# Edits to a minibinder along the strands of a dynein light chain

A tryptophan, with its broad indole ring, sits on a β-strand almost at the end of the target chain. The target was a dynein light chain from the Chlorella clade, and the site around this ring also took in nonpolar strands, their loops and one side of a helix. The binder was a 92-residue minibinder.

Target sequence: MAKYPLVAASDCSVDVKQDVVDVCVTACERHGADVEKCTQTIKEALDKRWGGPWHVVVGRAFAFEITHECKHFLHIFVGGTTGVLVWKL

Starting binder sequence: GEVEVEVEVEVEDGRRYLVIIIEYRTADGRRFRLRLRFEVDPDDLPRFLEELEAGRINHIQLTPSPKGEPKLYIYFDKEAARRKVDEFARRQ

Modelled complex:
Amino acid sequence: MAKYPLVAASDCSVDVKQDVVDVCVTACERHGADVEKCTQTIKEALDKRWGGPWHVVVGRAFAFEITHECKHFLHIFVGGTTGVLVWKL
Amino acid sequence: GEVEVEVEVEVEDGRRYLVIIIEYRTADGRRFRLRLRFEVDPDDLPRFLEELEAGRINHIQLTPSPKGEPKLYIYFDKEAARRKVDEFARRQ
């Protein structure tokens, strides 16, 4: 089964977006079902690479709505069912 | 600037949902708003509310219904966000 990451929404620039996707995918692959470690790994990597503060949600069953542009947000599904939402502000 | 976190409980078709609203406001009146909504087990609700009302939402672990491994983690650093919004206001 080929499960490609699916970027559901983002307002990131191309360079930021590519890196954020790589960070999210790598963390989820490394930690699997350990969503706490996945979240912490993503947070640490984004803060280091792009400056902070980044904020992260990882889970299978959440909805979200952003009503204003935050400049650095991305929502991605990894492995079909794991949702990741990150934003910087 | 300000960072506010609000919590609501919604009931829809007998299911309970926790709604977390995070808002950032700059001195010039611009707002950034994120609304998160997810179903919660009624047995877990008091614990979630205690953590959120205490203003400690950096790590929230949620157990899905029926009981199992946690399926949602939230890392939101309210104090760091507040400082960043204040920084934006000074640049404006």

All structures and changes in binding described here came from computer prediction, and none was measured.

In the starting model, binder strands 3 and 5 formed backbone hydrogen bonds with the target, the former along Ala63, Glu65 and Thr67, the latter along Val56 and Val58. The tryptophan, Trp87, touched the binder's Tyr24, Leu34 and Phe76. Each variant carried one new edit to the binder and was compared with the best design so far.

## Asp77→Thr

Asp77→Thr gave a predicted loss. In the loop after strand 5, Asp77 had hydrogen-bonded through its backbone to the target's His55, whereas the variant could not be placed reliably. Threonine has the same backbone groups, so the aspartate's charge or its influence on loop shape may have mattered.

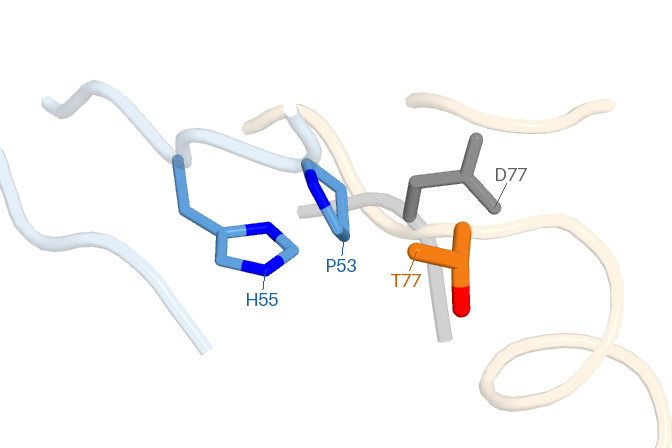
Asp77→Thr near the target's Pro53 and His55, with the old side chain gray, the new one orange and target residues blue. The close-ups each come from a single predicted structure, whose polar contacts are dashed; the discussion ignores those that don't recur across predictions.

## Tyr24→Trp

The Tyr24→Trp variant was predicted to bind worse. From strand 2, the tyrosine had made a hydrogen bond to the target's Trp87 and rested against its Leu89. Tryptophan is larger and lacks the hydroxyl, and it may have fitted poorly, although the resulting complex was too uncertain to show how.

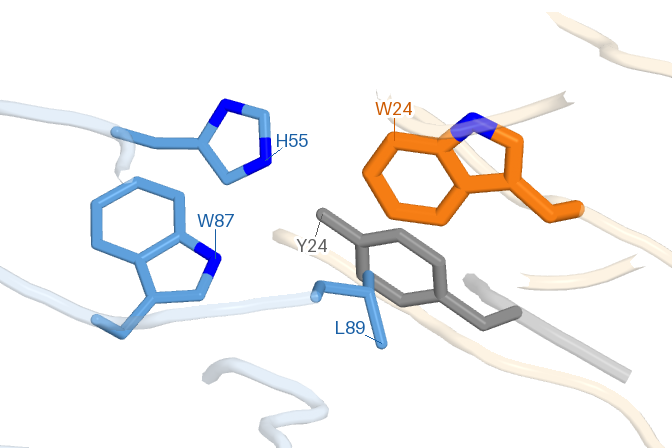
Tyr24→Trp with the target's His55, Trp87 and Leu89.

## Ala81→Gly

Ala81→Gly brought a large predicted loss. The alanine, in helix 2, had only grazed the target's Pro53, His55 and Leu89, and no dependable arrangement emerged without it. Glycine removes the methyl group and tends to loosen helices, either of which could have unsettled this corner.

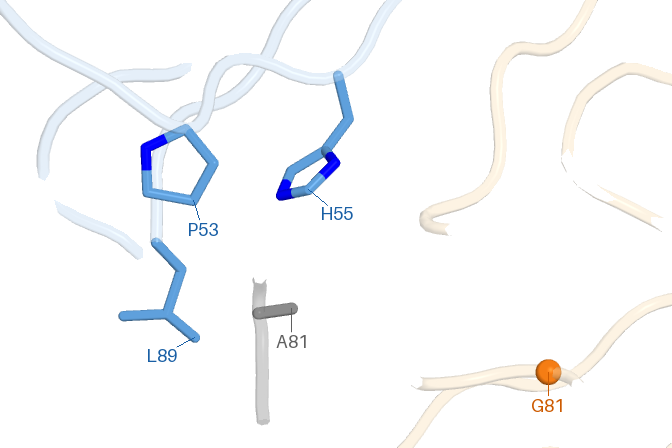
Ala81→Gly, laid onto the earlier design's pose, beside the target's Pro53, His55 and Leu89.

## Asp77→Gly

With Asp77→Gly, the modelled interaction got weaker. The binder's placement became doubtful, and with it the backbone bond to the target's His55. Since neither a branched side chain nor the absence of one served here, aspartate probably contributed something of its own.

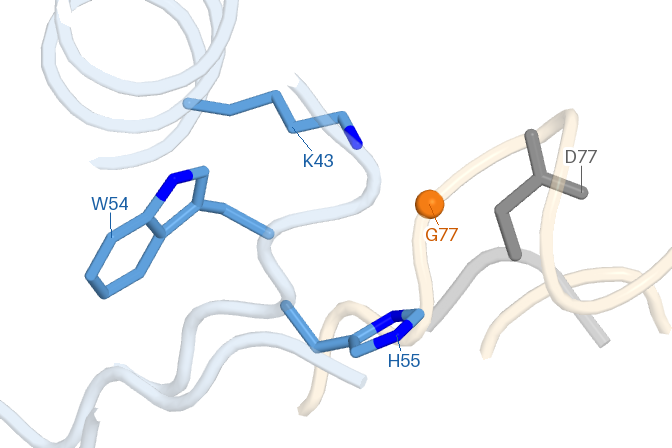
Asp77→Gly, superimposed on the earlier design's pose, with the target's Lys43, Trp54 and His55.

## Leu36→Phe

Leu36→Phe left predicted binding essentially unchanged. On strand 3, leucine had lain against the target's Val57 and Phe64. Phenylalanine kept these partners and reached the target's Ile66 and Trp87, while the binder's Ala81 settled against Leu89. The patch apparently had room for a larger nonpolar group without rewarding it, and leucine was retained.

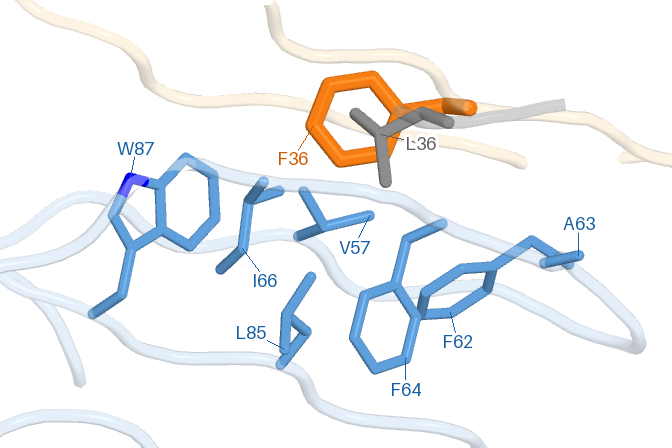
Leu36→Phe among target residues including Val57, Phe64, Ile66 and Trp87.

## Ala81→Ile

Ala81→Ile made a far poorer predicted binder. Alanine's light contact with the target's Pro53, His55 and Leu89 gave way to an unreliable model. Taken with the glycine result, this suggested a need for a small, helix-favoring residue, which bulky, β-branched isoleucine is not.

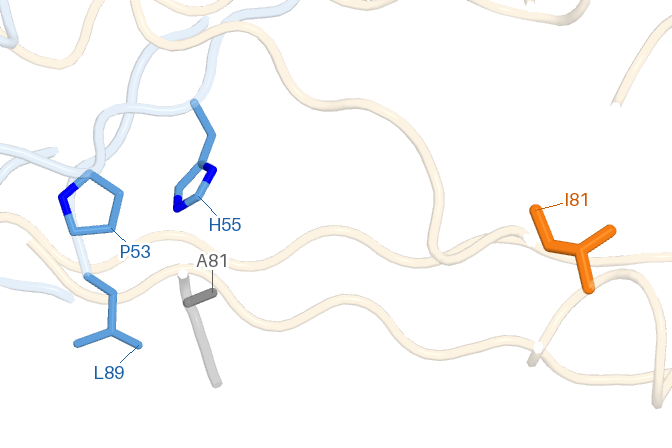
Ala81→Ile, overlaid on the earlier design's pose, near the target's Pro53, His55 and Leu89.

## Leu34→Pro

The modelled interaction got much weaker with Leu34→Pro. Leucine had leaned on the target's Ile66 and Trp87, between binder residues Arg33 and Arg35, whose backbones paired with the target. The variant had no convincing bound position. Proline lacks an amide hydrogen and constrains the backbone, so it probably distorted strand 3.

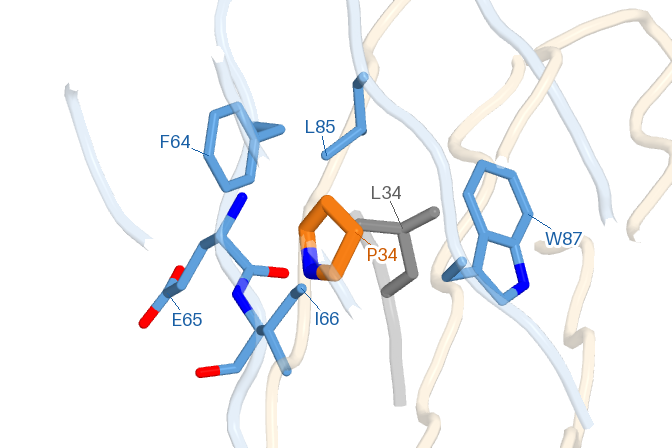
Leu34→Pro, laid onto the earlier design's pose, with target residues including Ile66 and Trp87.

## Ala80→Val

Ala80→Val was predicted to bind much worse. In helix 2, the alanine's methyl group had met the ring of the target's Pro53, while the valine variant could not be docked with any certainty. Valine is wider and less suited to helices, and may have disturbed a close fit.

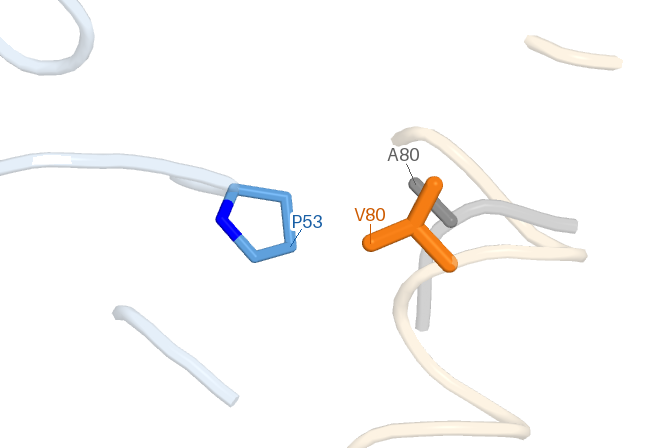
Ala80→Val beside the target's Pro53.

## Phe76→Met

A large predicted loss followed Phe76→Met. From the loop after strand 5, phenylalanine had contacted the target's His55 and Trp87. Methionine is also nonpolar, but its flexible chain may have been a poor substitute for a flat ring among other rings. The variant's own contacts could not be trusted.

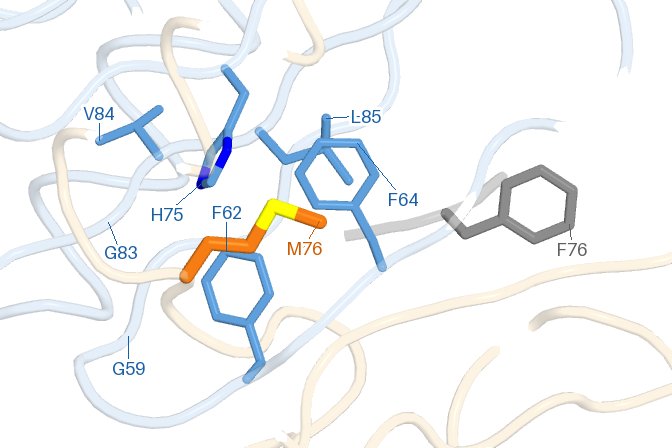
Phe76→Met, laid onto the earlier design's pose, with target residues including Phe62, Phe64 and Leu85.

## Phe38→Lys

The Phe38→Lys variant was a much poorer predicted binder. Phe38, on strand 3, had rested against the target's Phe62, and the model with lysine found no settled way to bind. Trading an aromatic contact for a charged group beside a nonpolar ring was the likely cost.

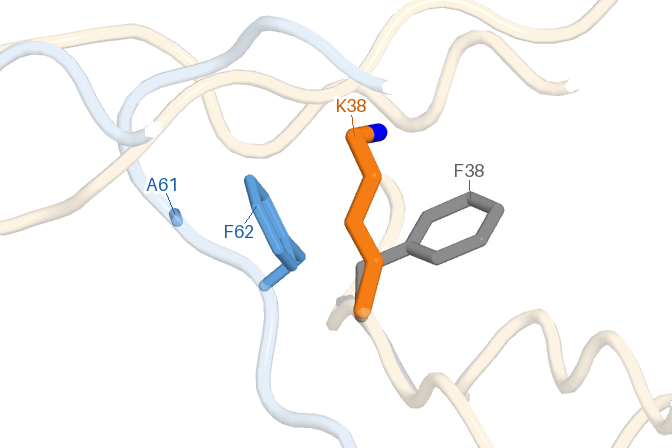
Phe38→Lys, superimposed on the earlier design's pose, by the target's Ala61 and Phe62.

## Tyr75→Ile

Tyr75→Ile gave a predicted gain. On strand 5, tyrosine had touched Lys43 of the target's helix and bonded through its backbone to the target's Val56. Isoleucine preserved both interactions and added contact with Thr39 and Gln40 on that helix.

Its compact, branched side chain plausibly fitted the helix surface better, and β-branched residues also favor strand geometry. This variant became the best design so far, and Ile75 was carried forward.

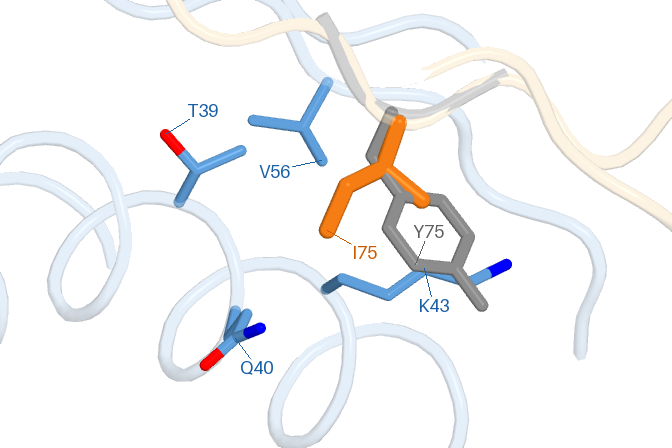
Tyr75→Ile with the target's Thr39, Gln40, Lys43 and Val56.

## Thr63→Ile

Thr63→Ile was predicted to bind far worse than the Ile75 design. Neither residue at this loop position kept up any contact with the target. Elsewhere, the binder's Lys84 came close to the target's Lys88. Repulsion between these positive charges may have contributed, but the link to the edit was unclear.

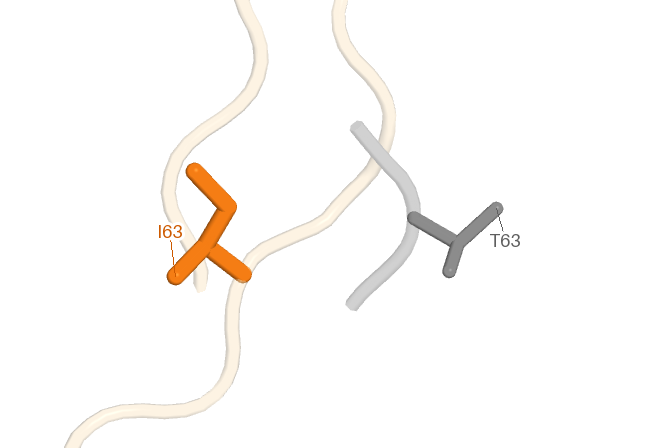
Thr63→Ile, with the old binder laid onto the new pose and no target residue near enough to draw.

## Tyr24→Trp alongside Ile75

In the Ile75 design, Tyr24→Trp produced a large predicted loss. Tryptophan still touched the target's Leu89, but tyrosine's hydrogen bond to the target's Trp87 was gone. The edit had now fared badly in both backgrounds, suggesting that the smaller, hydroxyl-bearing ring suited this spot better.

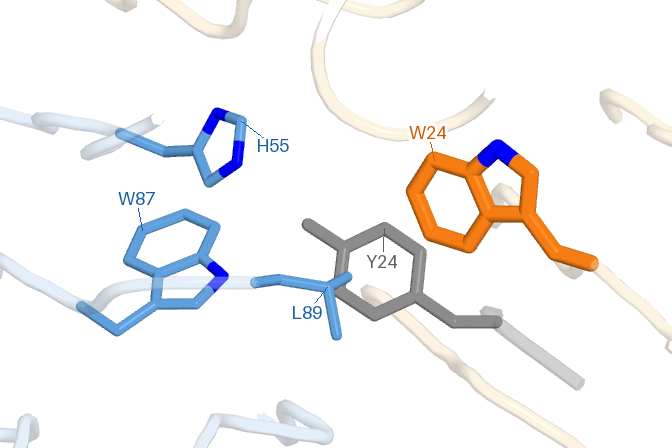
Tyr24→Trp in the Ile75 design, near the target's His55, Trp87 and Leu89.

## Arg31→Val

Arg31→Val greatly weakened the modelled interaction. On strand 3, arginine had brushed the target's Thr67 and His68, and valine brushed only Thr67. So small a difference in contact did not explain the size of the loss.

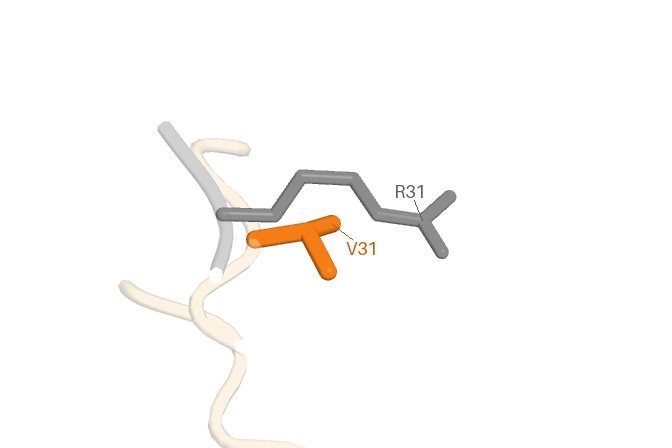
Arg31→Val, with the old binder overlaid on the new pose and no target residue within drawing range.

## Pro70→Leu

Pro70→Leu yielded a poorer predicted binder. Proline, in the loop before strand 5, had no lasting target contact, whereas leucine reached the target's Val35. The new contact may have been outweighed by lost rigidity next to the binder's Lys71, whose backbone bonded to the target's Arg60.

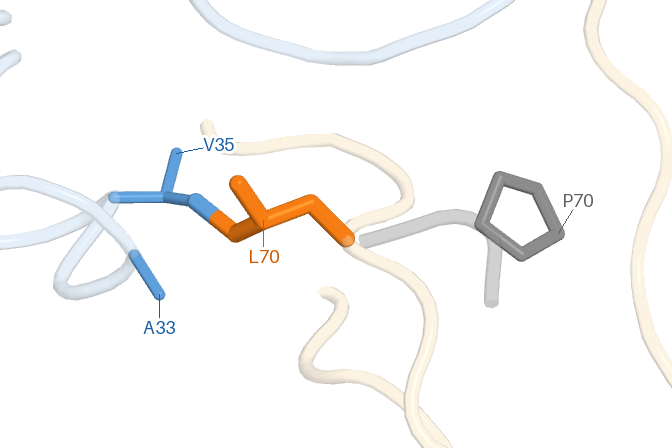
Pro70→Leu, with the old binder laid onto the new pose, near the target's Ala33 and Val35.

## Ala80→Ser

For Ala80→Ser, the predicted loss was large. Serine touched the target's Pro53 just as alanine had, so the contacts alone offered no explanation. Serine is polar, however, and like valine it favors helices less than alanine does. Together the results pointed to a preference for a small, nonpolar helix former.

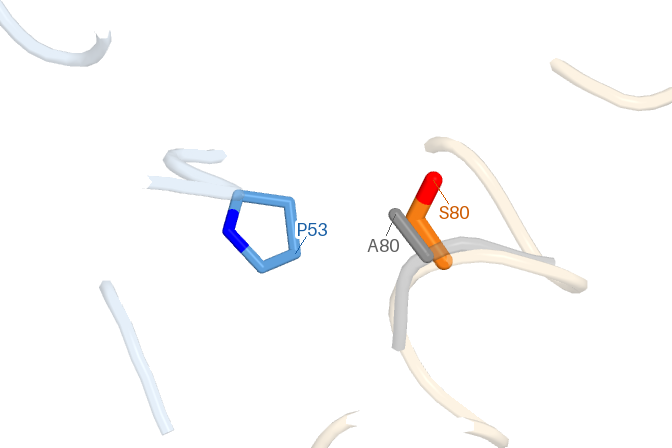
Ala80→Ser next to the target's Pro53.

## Glu39→Arg

The Glu39→Arg variant was predicted to bind much worse. The glutamate, on strand 3, had no persistent partner on the target, yet reversing its charge left the whole complex uncertain. An effect on the binder's own fold was possible, but the contacts gave no answer.

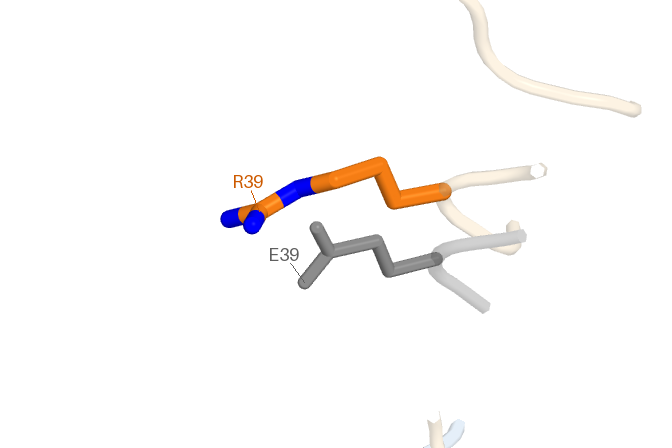
Glu39→Arg, with no target residue close enough to be shown.

## Ile74→Glu

Ile74→Glu led to a large predicted loss. Isoleucine had sat against the target's Val57, in the middle of the paired stretch of strand 5, and no credible complex was found with glutamate. Burying a carboxylate against valine would strip away its water without supplying a polar partner, a probable reason for the result.

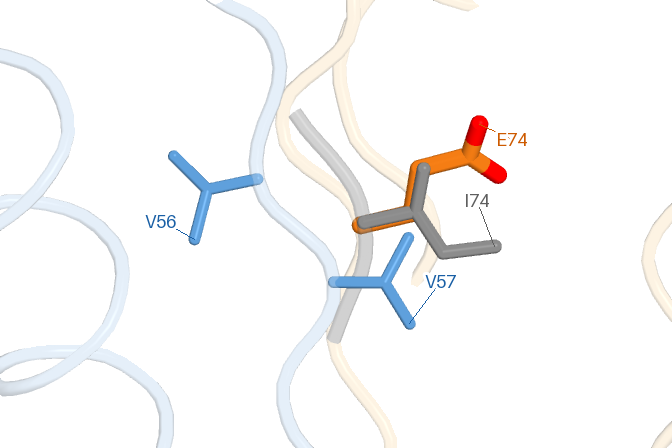
Ile74→Glu beside the target's Val56 and Val57.

## Leu34→Ser

Leu34→Ser was predicted to bind better. In the Ile75 design, leucine had contacted the target's Phe64, Ile66 and Trp87. Serine kept only Ile66 of these, but formed a hydrogen bond to the backbone of the target's Thr67.

Other contacts shifted too. The binder's Asp77 came against the target's Lys43 and formed a salt bridge with it, while also approaching the like-charged Asp47. The binder lost the backbone-to-backbone bond from Arg33 to Thr67, as well as the contacts of Phe76 with Trp87 and of Lys84 with Leu89.

The gain could therefore have come from the new hydrogen bond, the wider rearrangement or both. Because serine leaves the backbone amide intact, the earlier loss with proline probably reflected strand disruption more than the removal of leucine. Ser34 was kept.

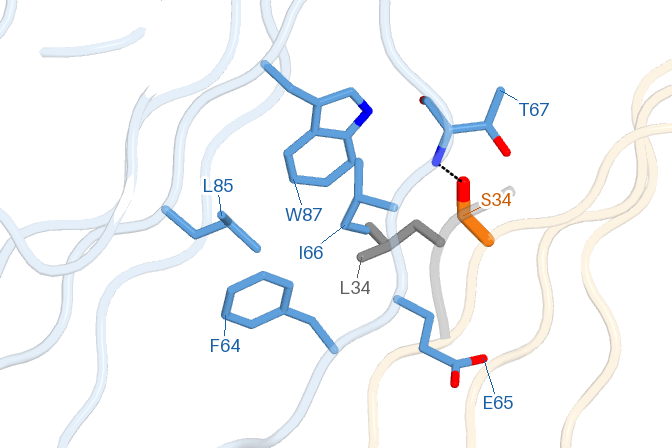
Leu34→Ser with target residues including Phe64, Ile66, Thr67 and Trp87.

## The design with Tyr75→Ile and Leu34→Ser

The best design overall combined these two edits. It was predicted to bind far better than the starting design, and its interface was modelled with confidence.

Final binder sequence: GEVEVEVEVEVEDGRRYLVIIIEYRTADGRRFRSRLRFEVDPDDLPRFLEELEAGRINHIQLTPSPKGEPKLYIIFDKEAARRKVDEFARRQ

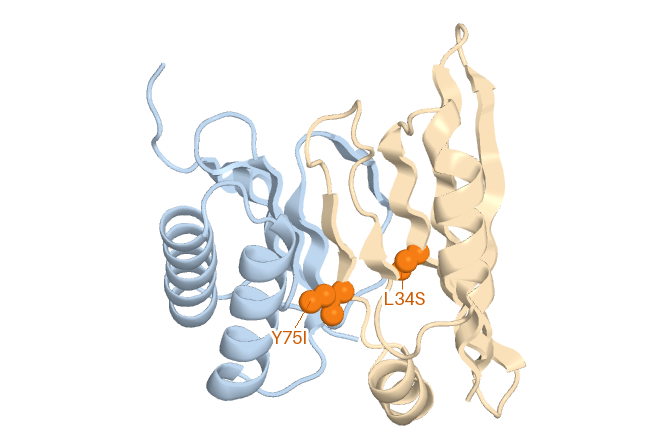
The whole final complex, with the target pale blue, the binder pale orange and the side chains that differ from the start as orange spheres.

## What the predictions favor for this target

The predictions favored a binder that paired with the target's backbone along two stretches. Binder Arg35 and Arg37 bonded to target Glu65 and Ala63, while binder Lys71, Tyr73 and Ile75 bonded to target Arg60, Val58 and Val56. Between these lay nonpolar contacts, with binder Leu36, Phe38, Leu72 and Ile74 covering the target's Val57, Phe62 and Phe64. Leucine and phenylalanine did about equally well at position 36.

Against the target's helix, the favored residue at binder position 75 was compact, branched isoleucine. Binder Tyr73, never edited, touched the same helix and hydrogen-bonded to its Glu36. Near the target's Thr67, small, polar serine was preferred at position 34.

Around the target's Pro53, His55 and Leu89, the models favored tyrosine at binder position 24, phenylalanine at 76, aspartate at 77 and alanine at both 80 and 81. In the final model, the binder's Phe88 also lay against the target's Thr67–Glu69 loop and its Arg91 formed a salt bridge with Glu69, though no edit tested either.

The predictions argued against proline in the paired part of strand 3, charge at positions 38 and 74, tryptophan at 24 and the tested replacements for the two helix alanines. They also favored leaving the binder's Arg31, Glu39, Thr63 and Pro70 alone, despite their having little or no target contact. Extra contact was not enough by itself to improve predicted binding, as Leu36→Phe and Pro70→Leu showed.